Client: The target is Transferase hexapeptide (Six repeat-containing protein), from bacteria.

Target sequence: MKIQNNVSVYQGVTIEDEVFVGPSAVFTNDFRPRAQNPDWTITPTLVRRGASIGANATLVCGIEVGEYAMIAAGSVVTKDVQPYQLVAGNPARPKGWVDEKGEVVSRDVDTPPQRG

Starting antibody Fv, numbered sequentially along each chain: VH: EVQLVESGGGLVKPGGSLRLSCAASGFTIINDWMHWVRQTPEKRLEWVATIRRYSGRTYFPDSVKGRFTISRDNAKNSLYLQMNSLRAEDTAVYYCARTGDDLVVYLLLVMDVWGQGTTVTVSS VL: DIVMTQTPLSLSVTPGQPASISCKSSQRLLPRGDLTGVNWYLQKPGQSPQLLIYYASKRFSGVPDRFSGSGSGTDFTLKISRVEAEDVGVYYCMQAQQLPLTFGGGTKVEIK

Predicted complex (target, then binder):
Amino acid sequence: MKIQNNVSVYQGVTIEDEVFVGPSAVFTNDFRPRAQNPDWTITPTLVRRGASIGANATLVCGIEVGEYAMIAAGSVVTKDVQPYQLVAGNPARPKGWVDEKGEVVSRDVDTPPQRG
Amino acid sequence: EVQLVESGGGLVKPGGSLRLSCAASGFTIINDWMHWVRQTPEKRLEWVATIRRYSGRTYFPDSVKGRFTISRDNAKNSLYLQMNSLRAEDTAVYYCARTGDDLVVYLLLVMDVWGQGTTVTVSS
Amino acid sequence: DIVMTQTPLSLSVTPGQPASISCKSSQRLLPRGDLTGVNWYLQKPGQSPQLLIYYASKRFSGVPDRFSGSGSGTDFTLKISRVEAEDVGVYYCMQAQQLPLTFGGGTKVEIK
């Protein structure tokens, strides 16, 4: 279990309060994983308050993860994740919506629930 | 039937200000990346501003940074470009554009919908 | 800034013949995953730009299959296998690999 206090793991990653980061989750810091990539500093990653990142998930650099979003274990996230959105798979796709406790409140992937 | 309709263009003197509007229909503006792109009299296309889906983080080229502001009003489903300290080189047709939510993978932006444009002329 | 250089500046093409437009970037555009952020737009006379090709090679919905994109590194190409009258206009490439987003200078395609 990970306790988050808005401290970047490495340059360009910001993780807000109450974020859960599961074991072996990976934040990539470079779109081009070669030692000679000069452009990584323009793609900061932000994980908003209360989001959950499942075990072994991979977050591609430069994305924003919305507050209380939930990223299922083993997911590869290549796009921004909306607040309260549940995503899963490789590449991660919307699976529904959760509340602040992480309970699924809707599986209508196209319609965010009101105040949900 | 996704549409973007710009308005607010006109003639303005150097040093002046102008606010452009872009009304969106057929989609909800907060869900997508939104952009302003201008076309100069020489027909060059120049990116001017971007506002990020949800967070509202903004991005500008150096040529307009500090002079232009991009914003949205989610209740009116509208995008705005506030242009201050206008210069002759800002004369252009200004297009509103979007990147749909399934077209921004790895932050590779794709402008899949464009408005008709609104003309800004900066001249004495 | 990444400069996108288009050639030729103009093309005059007999109807039914192929056309090819080149876009060269000032820096290598390395793929992210298997995608490269090069897009192609057509601006028909009197109209706003419209998307043709994205991610270097993917055809946008509704675009005829006579349009194709290819390329890697610094060299990108848009091909029209058989030019039709409706294909007249100015073609622009755009890179989306990094900010600022930058466009090529345009290639005017006409029917002769």

Consultant: Every gain, loss or tie described here, like every structure, is computed rather than measured.

Client: What does Leu99Phe do in CDR-L3 of the light chain (LC)?

Consultant: It scores below the starting design, which remains the running best. Neither version can be placed reliably on the target, so contacts cannot explain the drop.

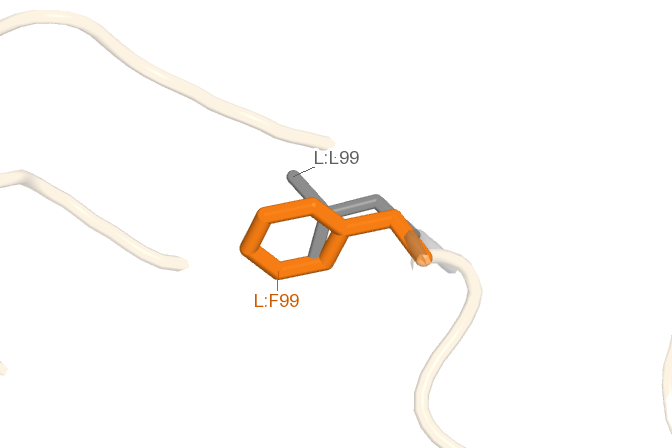
LC Leu99Phe, with the old side chain gray and the new one orange; target residues, blue in close-ups, are too distant to appear here. Dashes in these pictures mark polar contacts in a single prediction; the text counts only contacts that most of the models share.

Client: And Arg57Leu, in CDR-H2 of the heavy chain (HC)?

Consultant: Predicted affinity falls. The replacement trades a positive charge for a hydrophobic side chain, but the binding arrangement is uncertain with either.

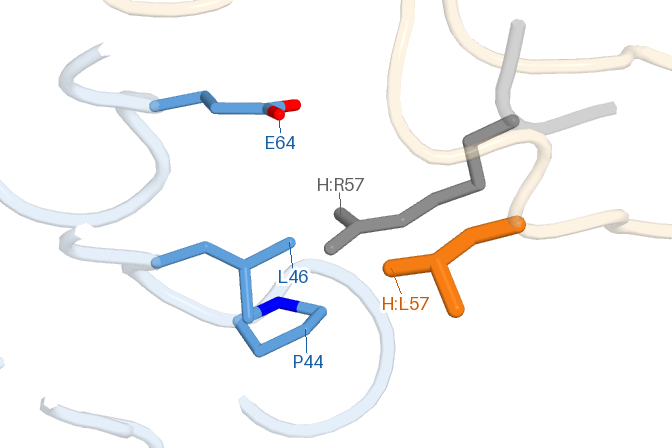
HC Arg57Leu beside target Pro44, Leu46 and Glu64.

Client: What about HC Asp102Tyr together with HC Leu107Phe?

Consultant: The pair is predicted to weaken binding. Two new aromatic rings in CDR-H3 leave the complex unresolved, and the loss cannot be assigned to either one.

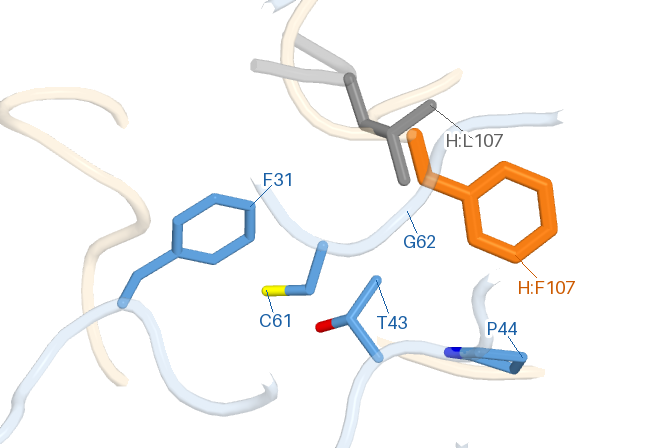
HC Leu107Phe among target Phe31, Thr43, Pro44, Cys61 and Gly62.

Client: How does HC Tyr54Val fare in CDR-H2?

Consultant: It scores about level with the start. The model now settles on a pose, with the smaller valine resting against target Pro83, but this brings no clear gain and HC Tyr54 stays.

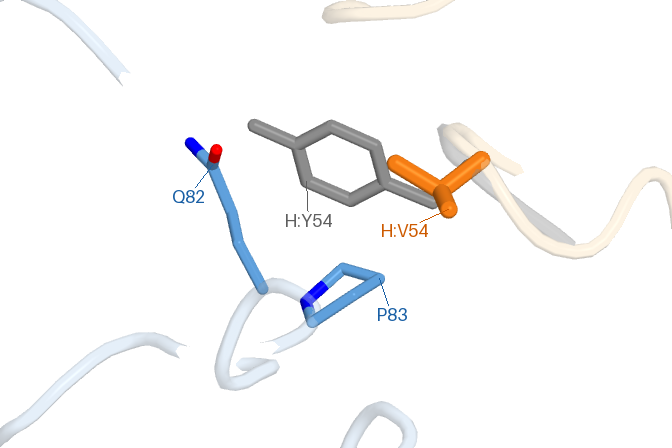
HC Tyr54Val near target Gln82 and Pro83.

Client: Suppose HC Asp101Trp is combined with LC Arg32Trp?

Consultant: That is expected to reduce affinity. CDR-H3 and CDR-L1 each exchange a charge for a bulky ring, and there is no dependable structure to show whether one or both are responsible.

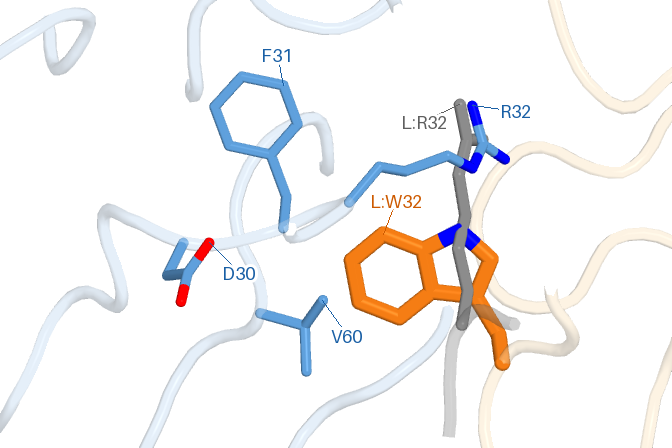
LC Arg32Trp with target Asp30, Phe31, Arg32 and Val60.

Client: And LC Arg32Tyr on its own?

Consultant: This variant also scores below the start. Its placement is too uncertain to suggest a cause, though this time the loss belongs to that single CDR-L1 replacement.

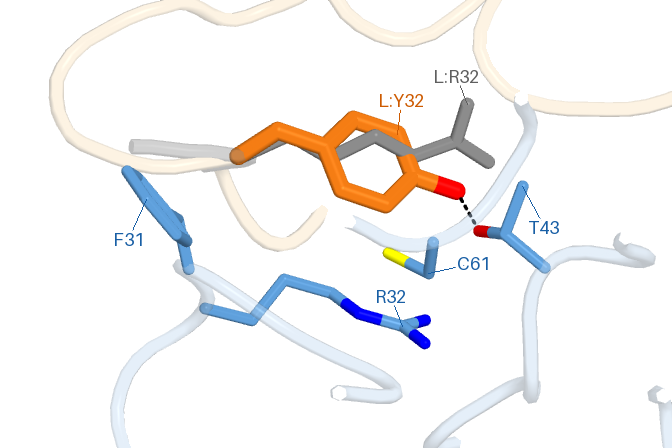
LC Arg32Tyr, with the old binder overlaid on the new pose, near target Phe31, Arg32, Thr43 and Cys61.

Client: What happens with HC Arg53Gln in CDR-H2?

Consultant: Predicted affinity rises, making this the running best. The previously uncertain complex takes on a defined pose, with the glutamine lying against target Asp80. This loop also carries HC Arg52 and HC Arg57, so a shorter, neutral side chain may relieve crowding of positive charge and help it settle.

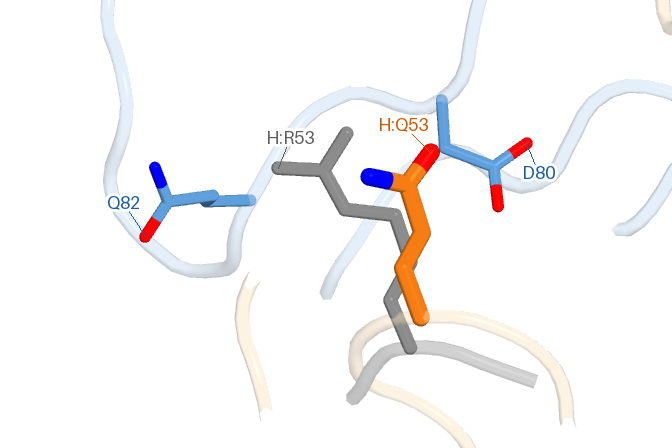
HC Arg53Gln next to target Asp80 and Gln82.

Client: With that in place, what does HC Ile30Tyr do?

Consultant: It is predicted to strengthen binding and is carried forward. The isoleucine in CDR-H1 has no consistent partner, whereas tyrosine reaches target Gln82. HC Tyr54 also picks up contact with target Val81. The longer aromatic side chain probably extends the packing along this target loop.

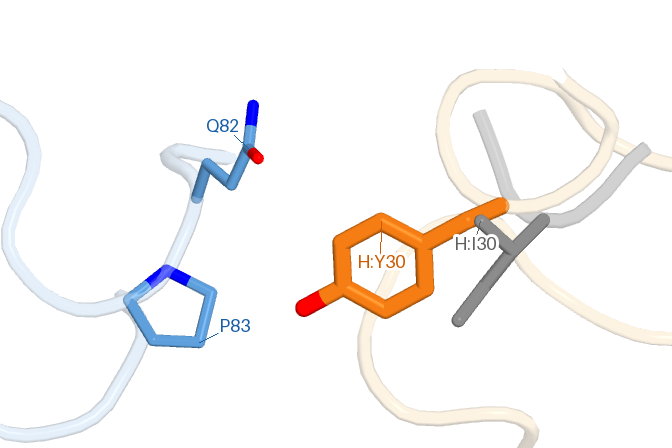
HC Ile30Tyr alongside target Gln82 and Pro83.

Client: How about HC Ser55His, back in CDR-H2?

Consultant: Predicted affinity holds roughly steady, so serine stays. Serine hydrogen-bonds to target Glu64, while histidine instead bonds to and leans on target Arg48. One polar interaction seems to compensate for the other.

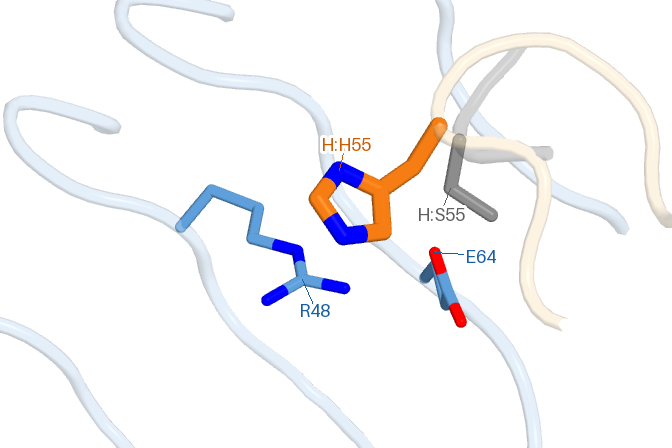
HC Ser55His with target Arg48 and Glu64.

Client: Does HC Arg57Lys make a difference?

Consultant: It scores about the same as the running best and is not adopted. Both side chains form a salt bridge with target Glu64, suggesting that the positive charge matters more here than the group carrying it.

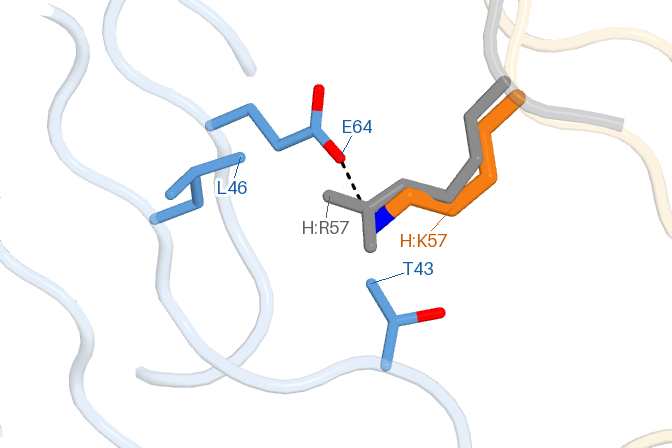
HC Arg57Lys near target Thr43, Leu46 and Glu64.

Client: And the same exchange nearby, HC Arg52Lys?

Consultant: Predicted affinity falls sharply. This CDR-H2 arginine forms salt bridges with target Glu64 and Asp80, lies against that glutamate, and hydrogen-bonds to the backbone of target Gly62. With lysine, the model loses a reliable pose altogether. Arginine's flat guanidinium group can bond in several directions at once, an arrangement that lysine's single amino group probably cannot reproduce.

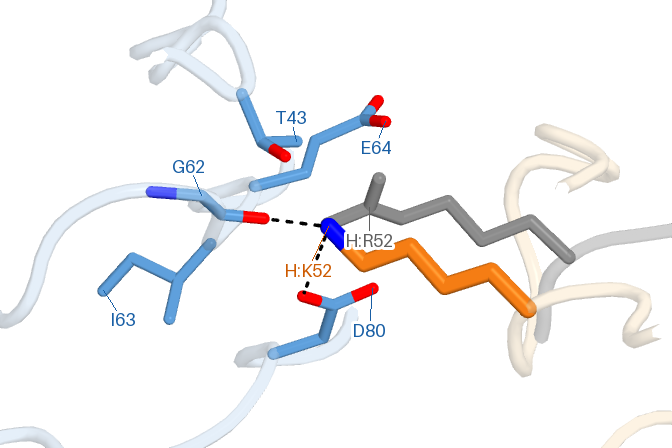
HC Arg52Lys amid target Thr43, Gly62, Ile63, Glu64 and Asp80.

Client: What comes of HC Leu107His with LC Leu99Asp?

Consultant: Together they are expected to reduce affinity. HC Leu107 sits against target Thr43 and Gly62. Histidine keeps the Gly62 contact, trades Thr43 for target Ile63, and hydrogen-bonds to the target at Asp80 and the Gly62 backbone. LC position 99 makes no lasting contact either way. The new bonds may not repay the cost of burying a polar ring, but the aspartate could also be harmful indirectly.

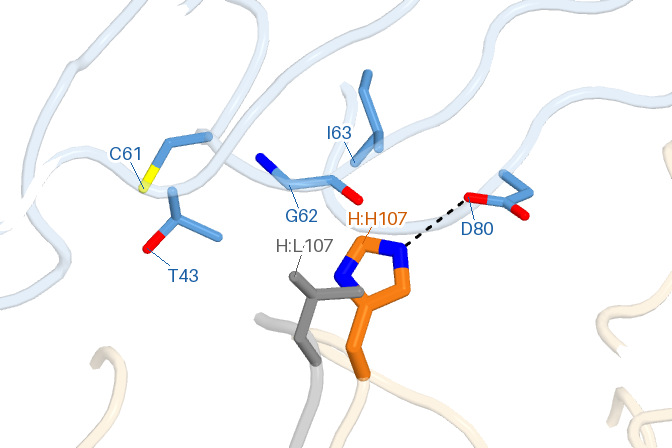
HC Leu107His with target Thr43, Cys61, Gly62, Ile63 and Asp80.

Client: What about HC Asp102Phe?

Consultant: Predicted binding is essentially unchanged, and aspartate is retained. Either side chain only grazes target Lys79, which may be why this CDR-H3 position tolerates such different chemistry.

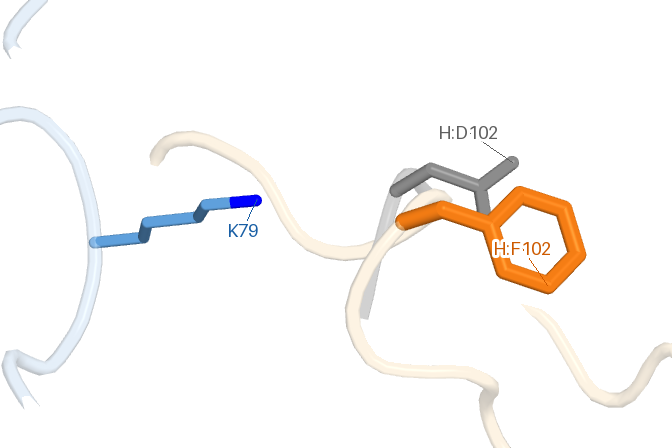
HC Asp102Phe beside target Lys79.

Client: How does HC Leu107Trp compare?

Consultant: It scores far below the running best. Tryptophan still touches target Gly62 and adds a hydrogen bond to its backbone, but the contact with target Thr43 goes, and HC Tyr54 loses its hold on target Val81. The ring is plausibly too large for this spot, disturbing packing elsewhere.

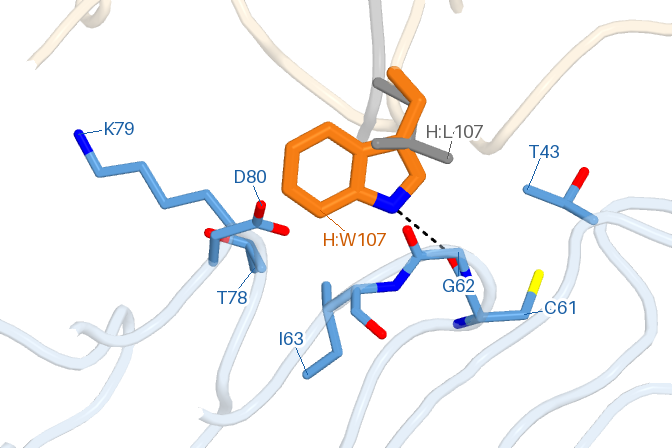
HC Leu107Trp among target residues including Thr43, Gly62, Thr78 and Asp80.

Client: And HC Ser55Asn?

Consultant: This replacement is predicted to weaken binding. Asparagine keeps the hydrogen bond to target Glu64 and presses against it, but the pose shifts. HC Arg52 loses its salt bridge and packing with that glutamate, HC Tyr54 parts from target Val81, and HC Arg57 approaches the similarly charged target Arg48. A new contact between HC Val104 and target Lys79 apparently cannot make up for this.

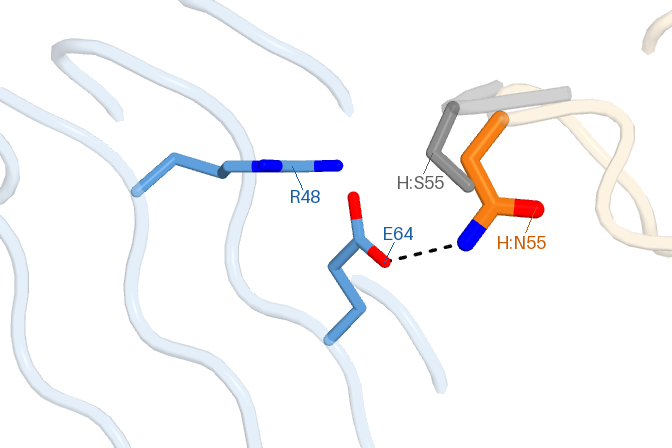
HC Ser55Asn near target Arg48 and Glu64.

Client: What is the effect of HC Val105Glu plus LC Gln98Lys?

Consultant: The pair is expected to enhance affinity, and this variant becomes the running best. In CDR-H3, valine only brushes target Thr78, whereas glutamate hydrogen-bonds to it and forms salt bridges with target Lys79 and Arg93. In CDR-L3, glutamine's contact with target Trp40 is lost, and lysine finds no stable partner. HC Arg57 also ends up near target Arg48. Matching an acid to the basic patch is the likeliest source of the gain, but neither replacement appears alone, so the credit stays with the pair.

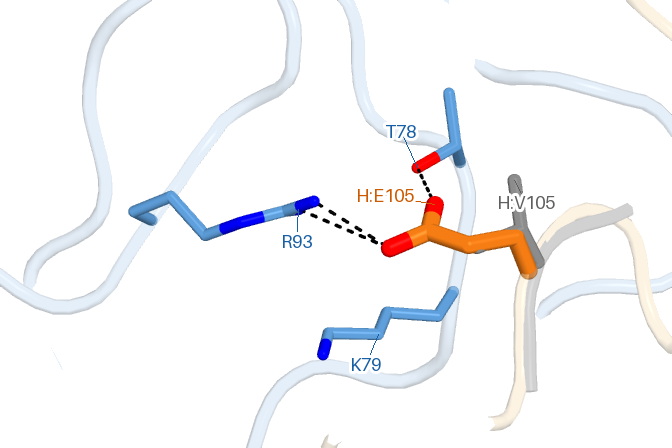
HC Val105Glu with target Thr78, Lys79 and Arg93.

Client: On that background, what does HC Arg57Tyr do?

Consultant: Predicted affinity falls, so arginine stays. Tyrosine removes the positive charge near target Arg48 and rests against target Glu64, but it cannot form the salt bridge to that glutamate. The attraction seems to be worth more than the repulsion costs.

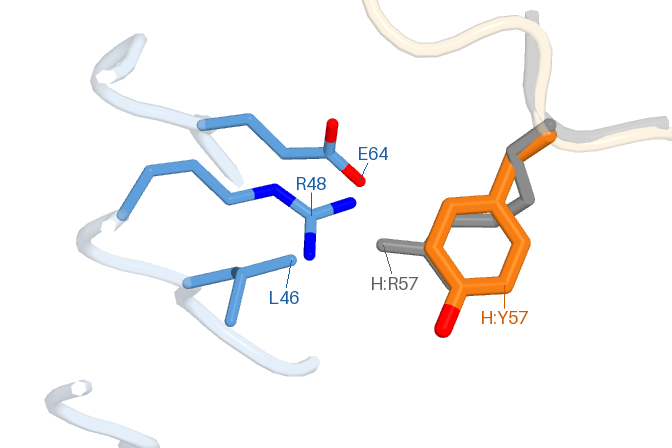
HC Arg57Tyr beside target Leu46, Arg48 and Glu64.

Client: Which design is best overall?

Consultant: The one carrying HC Ile30Tyr, HC Arg53Gln, HC Val105Glu and LC Gln98Lys. It scores far above the start, and its interface is modelled with confidence.

Its sequence is: VH: EVQLVESGGGLVKPGGSLRLSCAASGFTIYNDWMHWVRQTPEKRLEWVATIRQYSGRTYFPDSVKGRFTISRDNAKNSLYLQMNSLRAEDTAVYYCARTGDDLVEYLLLVMDVWGQGTTVTVSS VL: DIVMTQTPLSLSVTPGQPASISCKSSQRLLPRGDLTGVNWYLQKPGQSPQLLIYYASKRFSGVPDRFSGSGSGTDFTLKISRVEAEDVGVYYCMQAQKLPLTFGGGTKVEIK

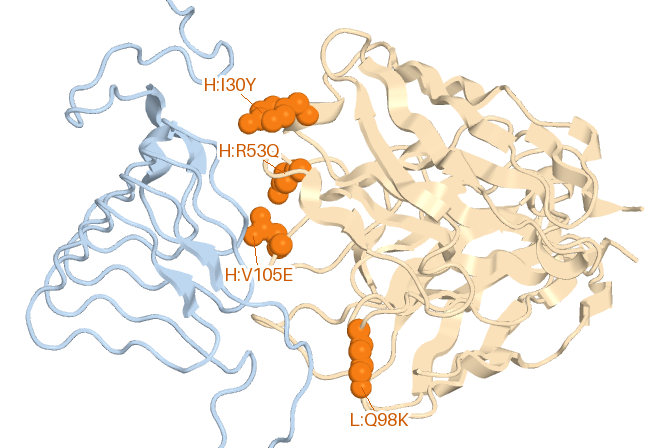
The whole final complex, with the target pale blue, the binder pale orange and the side chains that differ from the start as orange spheres.

Client: So what does this target want from a binder?

Consultant: The predictions favor a mainly heavy-chain interface that complements two charged patches. The acidic target residues Glu64 and Asp80 are best met by arginine specifically at HC 52. A positive side chain at HC 57, either arginine or lysine, and a small hydrogen-bonding serine at HC 55 support it, with histidine an even trade for the serine. The basic target residues Lys79 and Arg93 pair with acids in CDR-H3: HC Glu105 reaches both, and HC Asp101 also engages the lysine.

Around these charges, the models favor neutral glutamine at HC 53 against target Asp80, tyrosine at HC 30 against target Gln82, and a moderately sized hydrophobic leucine at HC 107 against target Thr43 and Gly62. HC Tyr54 covers target Asp80 to Gln82, while HC Tyr106 lies on target Val60 and Thr78 and pairs backbone to backbone with the latter. LC Leu30 and LC Arg32 add packing on target Arg32 and Phe31, respectively.

The predictions argue against lysine at HC 52, arginine at HC 53, asparagine at HC 55, losing the charge at HC 57, tyrosine at LC 32, and rings at HC 107, most clearly tryptophan. Here, an added hydrogen bond or contact is not expected to help if it displaces interactions already in place.